# Substitutions in a minibinder against a CopC domain-containing protein

The target was a CopC domain-containing protein from Acidobacteriaceae.

Target sequence: MFRLRTVALISLASVFSIPAFAHSKPKIMEPAANSTVEAPTELSVIFSEALDPKFSSLALTDEKGTVLSKAKTIADPANHMHLSLPLPKLAPGTYYVHWVSAAVDGHRMDGDYSFKVK

Starting minibinder sequence: SMTFDERLMVESFRDLKRKMKRKIQQLERKIRANGGGTEEERQKLREMQKLYKQFSRELAKLENEGYTDELEDKIIELFNQFQAAAA

Computed backbone of the complex, before any changes:
Amino acid sequence: MFRLRTVALISLASVFSIPAFAHSKPKIMEPAANSTVEAPTELSVIFSEALDPKFSSLALTDEKGTVLSKAKTIADPANHMHLSLPLPKLAPGTYYVHWVSAAVDGHRMDGDYSFKVK
Amino acid sequence: SMTFDERLMVESFRDLKRKMKRKIQQLERKIRANGGGTEEERQKLREMQKLYKQFSRELAKLENEGYTDELEDKIIELFNQFQAAAA
Repeated sequence: MFRLRTVALISLASVFSIPAFAHSKPKIMEPAANSTVEAPTELSVIFSEALDPKFSSLALTDEKGTVLSKAKTIADPANHMHLSLPLPKLAPGTYYVHWVSAAVDGHRMDGDYSFKVK
Repeated sequence: SMTFDERLMVESFRDLKRKMKRKIQQLERKIRANGGGTEEERQKLREMQKLYKQFSRELAKLENEGYTDELEDKIIELFNQFQAAAA
């Protein structure tokens, strides 16, 4: 007569959902990251999620870190995934876009990318 | 049925399609004004037109058959190729 020990199927489904965060990251960038383009008159970035416009922004700097973007970031009232930024006239050179995204669910991300003006 | 965010992305793709068409028309006008343009300009125009047709087909497929991540990724890839061709 054996006592069956039902010691516990340790369910190894401790569910480590590694959160596949759908982070609110840039999805469509104009100009594209790492591109060389004619001088744009604006930045346009579409993110992967709707953003809170109070805490989301675009900025532009040159290679020295000088802030070139004097206009306010425009949050598109018809599309809360879309930020744009009017730009001053840009000389040939390398430029850095700095973005901050605050998703409506409270997640914040930031990052940067570059493009060149020919 | 599409989610709210998917509907916003479709509107973004429609806006990109309009931008692509305007860039093509601008290059066409430049080429006509310059006596048919250079071979480099004509090749650029042909590539932009090809990518615009492909983008339009994939967007129509997404609108008519259903939104998928695969179609979204393809449409974005085609737009990025268009930006490179137009640069």

All structures and binding effects described here were computed rather than measured.

## Candidate 1: F79W

Binder F79, in helix 3, rested against target I28 and E30. With F79W, predicted affinity worsened. Tryptophan touched only E30, and binder Q83 lost its hydrogen bond to the backbone of target M29. The larger ring probably fitted this site poorly, and the starting design remained the parent sequence.

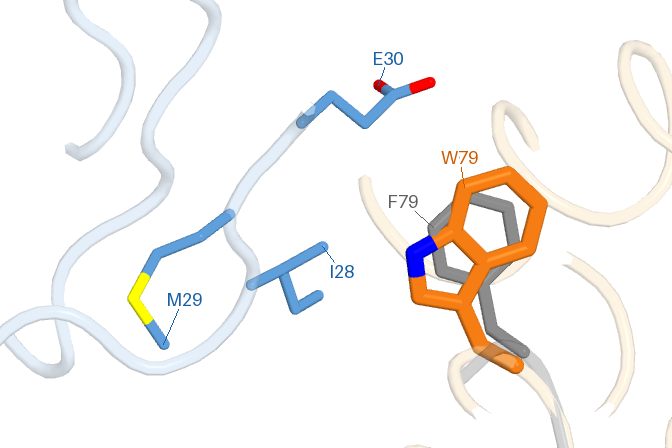
F79W near target I28, M29 and E30, with the old side chain gray, the new one orange and target residues blue. Each close-up shows one of several predicted models, with close polar atoms joined by dashes; the discussion ignores those that don't recur across predictions.

## Candidate 2: L16A/F79M

Binder L16, in helix 1, shared target I28 with F79. Together, L16A/F79M left the binder with a much weaker predicted hold and were dropped. Alanine made no lasting contact, while methionine kept I28 but lost E30. New contacts from binder M9 and Q83 did not compensate. Thinner hydrophobic packing was a plausible cause, though neither substitution was isolated.

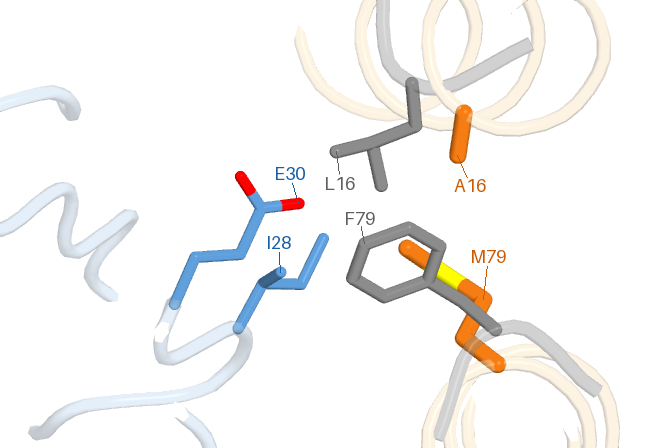
L16A/F79M near target I28 and E30.

## Candidate 3: K19R

Binder K19, in helix 1, lay against target E30 and formed a salt bridge with it. Under K19R, modelled binding was essentially unaffected. Arginine lost the packing but kept the bridge, suggesting that positive charge mattered more than exact shape. The parent sequence retained lysine.

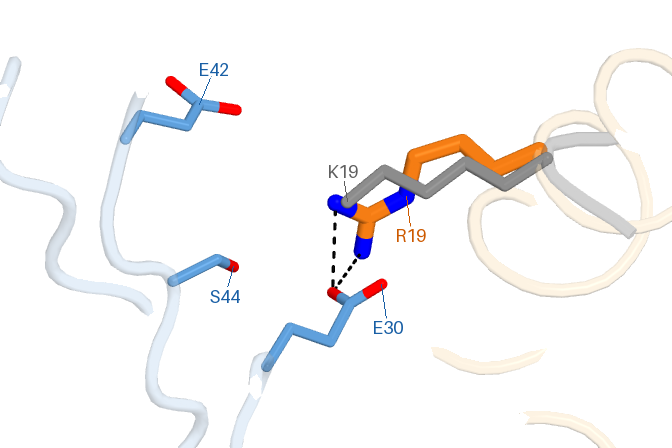
K19R near target E30, E42 and S44.

## Candidate 4: D5E

Binder D5, early in helix 1, touched target M81. The computed consequence of D5E was preserved binding. Glutamate also met M81, as binder M9 now did. Lengthening the side chain while keeping its charge apparently offered little, and D5E was not adopted.

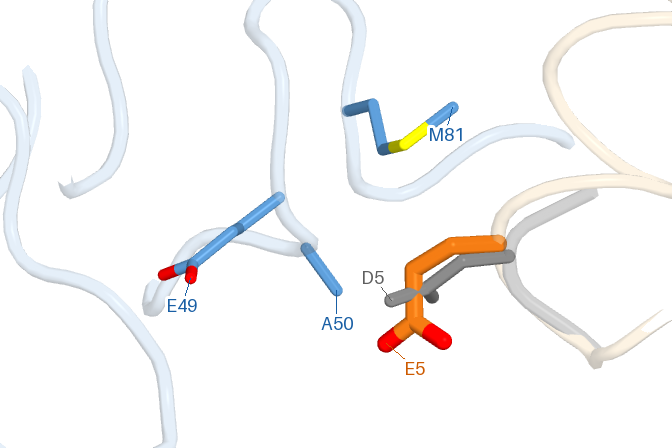
D5E near target E49, A50 and M81.

## Candidate 5: D5G/I76M

This candidate altered D5, beside target M81, and binder I76, which leaned on target K27 and I28 from helix 3. The model indicated severely impaired binding for D5G/I76M and could not place the binder reliably. Glycine can destabilize a helix, and methionine is more flexible than isoleucine, so either might have contributed. Both were discarded.

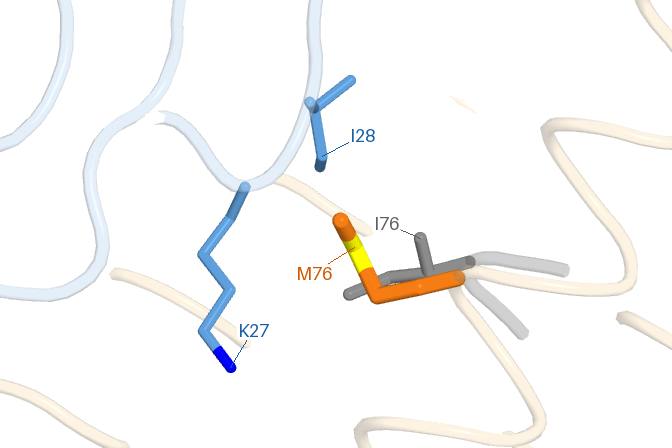
I76M near target K27 and I28.

## Candidate 6: F4Y/D5N

Binder F4 had no persistent contact with the target, while its neighbor D5 touched target M81. In the prediction, F4Y/D5N seemed to help binding. Tyrosine grazed target A50 and H80. Asparagine met target E49 and M81 and hydrogen-bonded to the A50 backbone, although that bond did not persist in later models.

Removing a negative charge near E49 may have relieved repulsion, which would fit the lack of benefit from D5E. The tyrosine could also have contributed, and both substitutions entered the parent sequence.

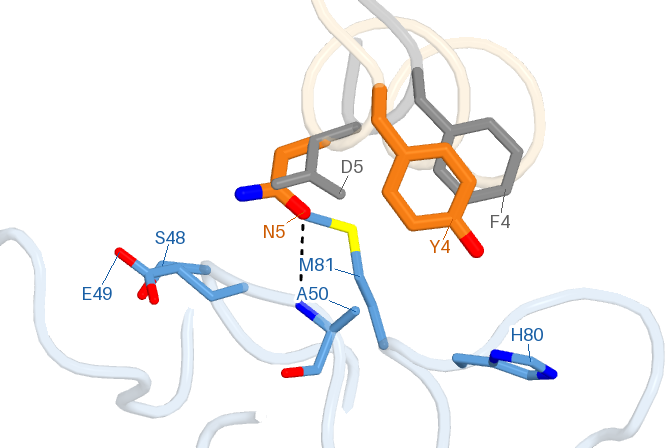
F4Y/D5N near target S48, E49, A50, H80 and M81.

## Candidate 7: E11M

Binder E11, in helix 1, did not consistently reach the target. With E11M, computed affinity improved. Methionine settled against target N79, a loop residue already engaged by binder L8 and S12. Its flexible, uncharged side chain probably covered this edge of the interface better than glutamate could. E11M joined F4Y/D5N in the parent sequence.

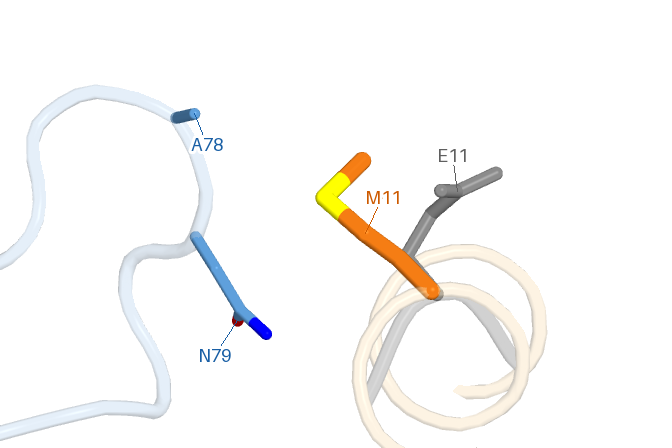
E11M near target A78 and N79.

## Candidate 8: L16I

Binder L16 made a hydrophobic contact with target I28. L16I was expected to leave the binder holding about as tightly. Isoleucine maintained the contact, suggesting that a similarly sized aliphatic group sufficed despite its different branching. Leucine stayed in the parent sequence.

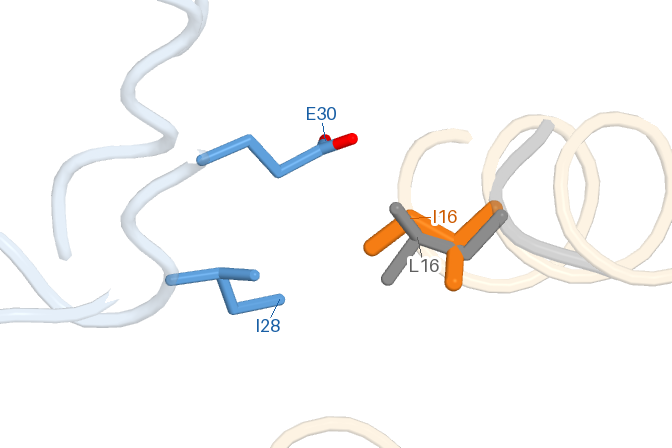
L16I near target I28 and E30.

## Candidate 9: F13W

Binder F13, in helix 1, also lay against target I28. Under F13W, modelled binding suffered badly. Tryptophan still touched I28, but its surroundings shifted: binder L16 gained target I46, binder K19 hydrogen-bonded to target S44, and binder M11 left target N79. The bulkier ring may have displaced the helix, and it was not kept.

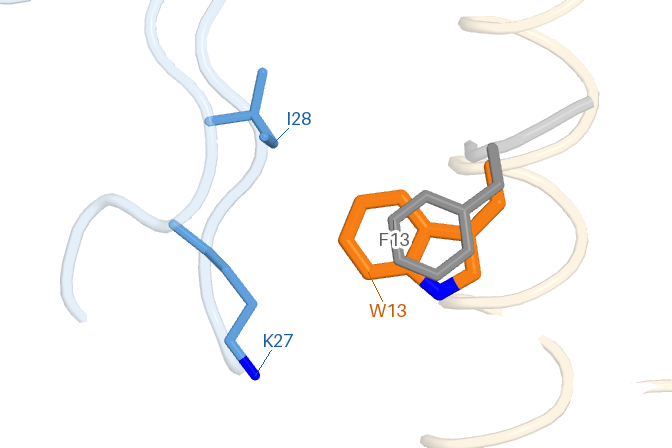
F13W near target K27 and I28.

## Candidate 10: Y4F/F13N

Binder Y4 brushed target A50 and H80, and F13 covered target I28. The predicted consequence of Y4F/F13N was greatly weakened binding, with no dependable docking arrangement. Since the starting design had docked with F4, the likelier cause was a small polar group replacing the ring beside I28. This was not tested separately, and the parent sequence stood.

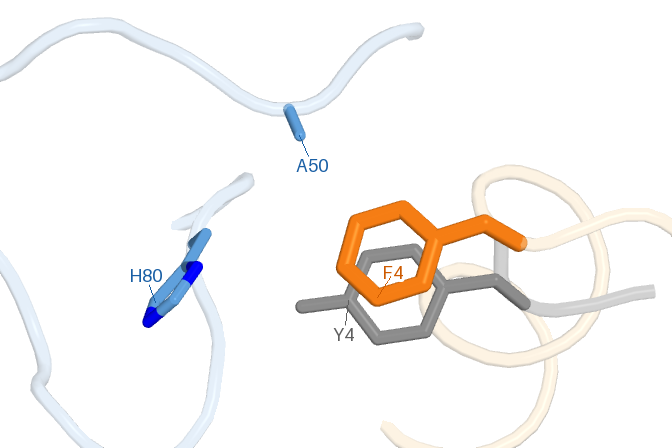
Y4F near target A50 and H80.

## Candidate 11: L8A/S12L

Binder L8 contacted target N79 and M81, and its backbone hydrogen-bonded to N79. Binder S12 touched target I46 and also hydrogen-bonded to N79. For L8A/S12L, the model indicated sharply impaired binding and left the binder's position uncertain. Alanine offered less packing surface, while leucine added bulk and removed a hydroxyl. Either could have disturbed the fit, and neither was retained.

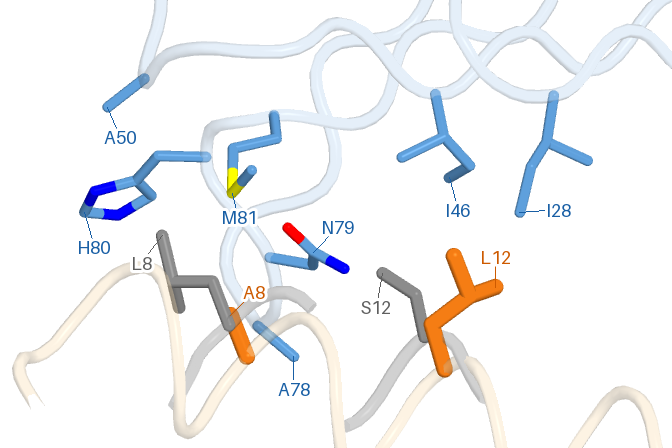
L8A/S12L near target I28, I46, A50, N79 and M81.

## Candidate 12: L8Q/E72P

Here L8, beside target N79 and M81, changed along with binder E72, which formed a salt bridge from helix 3 to target K27. L8Q/E72P appeared to hurt modelled binding greatly and was rejected. Glutamine kept the packing partners of L8 but not its backbone hydrogen bond, and binder M11 lost N79. Proline made no lasting contact, though binder D73 took over the bridge. Helix distortion by proline or greater polarity at position 8 could have been responsible.

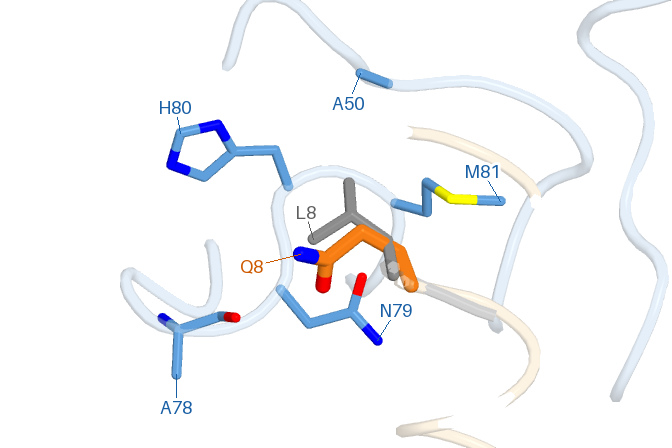
L8Q near target N79, H80 and M81.

## Candidate 13: A87V

Binder A87, the last residue, only skimmed target T36, V37 and K118. With A87V, predicted affinity was maintained. Valine sat more fully against V37, but a contact from a potentially mobile chain end probably added little. The parent sequence kept alanine.

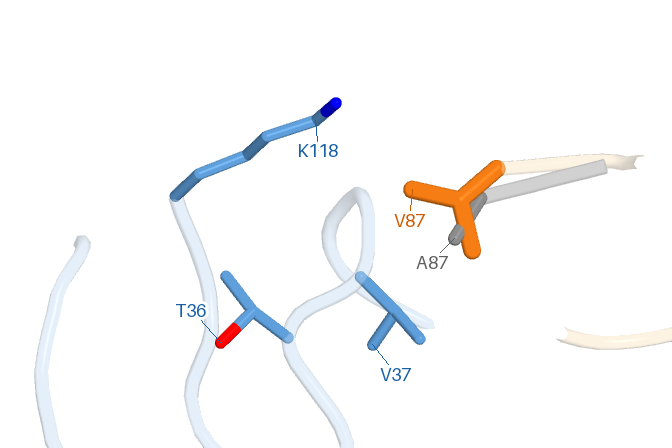
A87V near target T36, V37 and K118.

## Candidate 14: N5A/E72D

Binder N5 rested on target E49 and M81, while E72 paired with target K27. N5A/E72D left the binder gripping less tightly in the prediction and was set aside. Aspartate preserved the salt bridge, whereas alanine scarcely reached E49 and M81. Lost packing at position 5 was the more visible explanation, but the shorter acid could also have mattered.

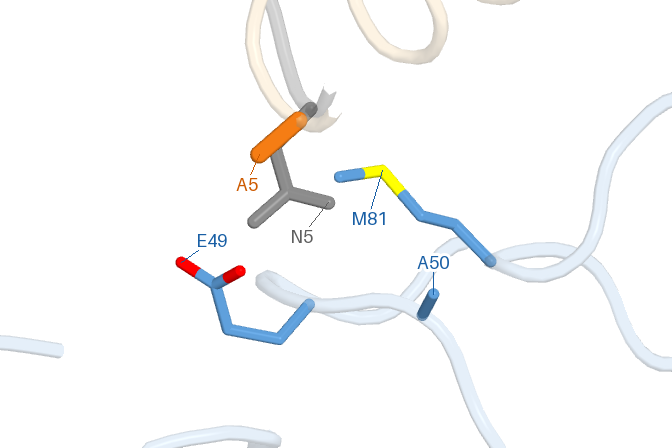
N5A near target E49, A50 and M81.

## Candidate 15: F79K

The ring of binder F79 spanned target I28 and E30. Under F79K, computed binding suffered heavily. Lysine hydrogen-bonded to the backbone of target M29, but the ring's packing vanished, as did the contacts of binder M11 and Q83. Added packing by binder M9 and E72 did not compensate. Alongside F79W, this suggested a need for a hydrophobic group of the right size, and phenylalanine stayed.

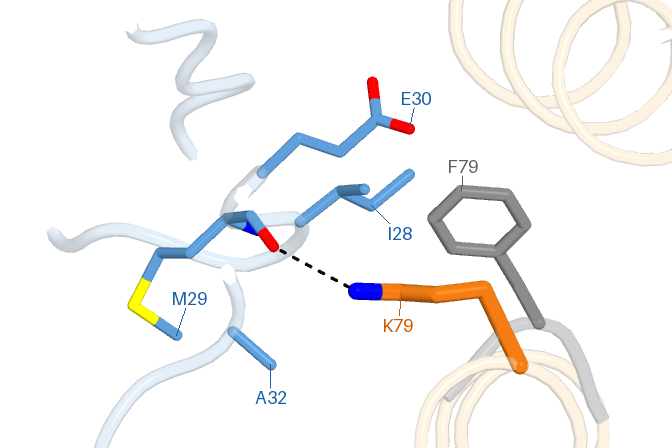
F79K near target I28, M29, E30 and A32.

## Candidate 16: K19A/R22K

Binder K19 paired with target E30, while binder R22, further along helix 1, had no regular partner on the target. The modelled consequence of K19A/R22K was much weaker binding, and the pair was dropped. Neither new residue engaged the target. Given the tolerance of K19R, losing the salt bridge was the probable cause, although R22K was never tested alone.

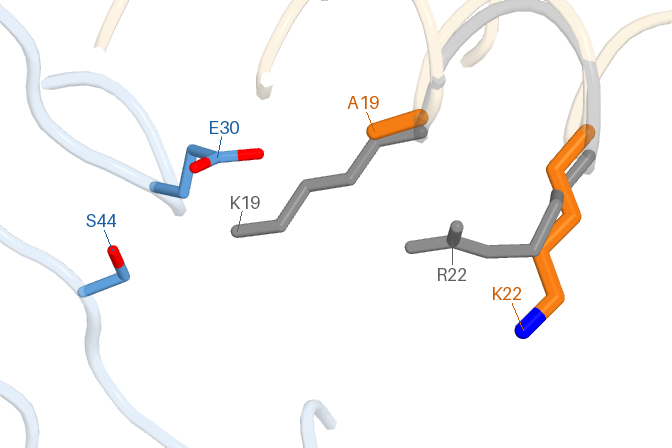
K19A/R22K near target E30 and S44.

## Candidate 17: S12N/A87Q

Binder S12 touched target I46 and hydrogen-bonded to target N79, while A87 lay lightly near target V37. The model indicated essentially unaltered binding for S12N/A87Q, so neither was adopted. Asparagine reproduced the contacts of serine, which probably explained its tolerance. Glutamine met V37 and hydrogen-bonded to the backbone of target E38. Binder Q83 switched its hydrogen bond from target M29 to E30, and binder M11 lost N79, so these contacts may have been replaceable.

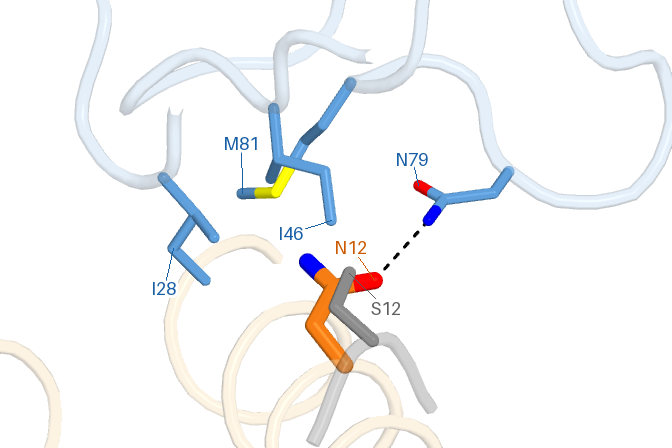
S12N near target I28, I46, N79 and M81.

## The final design

The best design was candidate 7, carrying F4Y/D5N/E11M. Its interface was modelled with confidence, and its predicted binding was far better than that of the starting design.

Final sequence: SMTYNERLMVMSFRDLKRKMKRKIQQLERKIRANGGGTEEERQKLREMQKLYKQFSRELAKLENEGYTDELEDKIIELFNQFQAAAA

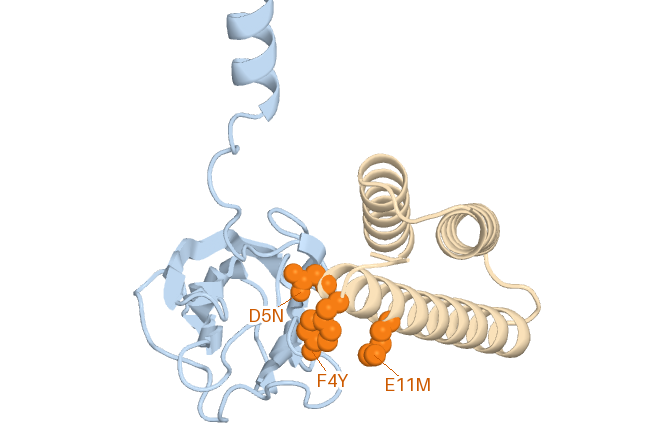
The final complex, with the target pale blue, the binder pale orange and side chains differing from the start as orange spheres.

## What the predictions favored

At the center, the predictions favored hydrophobic cover for target I28 from binder F13, L16, I76 and F79. Phenylalanine was preferred at 13 and 79, while leucine or isoleucine served at 16. Flanking this cluster, binder lysine or arginine at 19 complemented target E30, and glutamate at 72 complemented target K27.

Toward target I46, N79 and M81, the favored binder had hydrophobic L8 and M9 and a compact hydrogen-bonding residue at 12. The predicted gains came along this edge, from methionine at 11 and from tyrosine at 4 combined with neutral asparagine at 5.

The clearest things to avoid were tryptophan at binder 13 or 79 and lysine at 79. Paired substitutions also cautioned, less conclusively, against shrinking the side chains at 5, 8, 16 or 19, making 8 or 13 polar, placing leucine at 12, or introducing glycine or proline into the helices. Extra contacts at the binder's C-terminus brought no predicted advantage.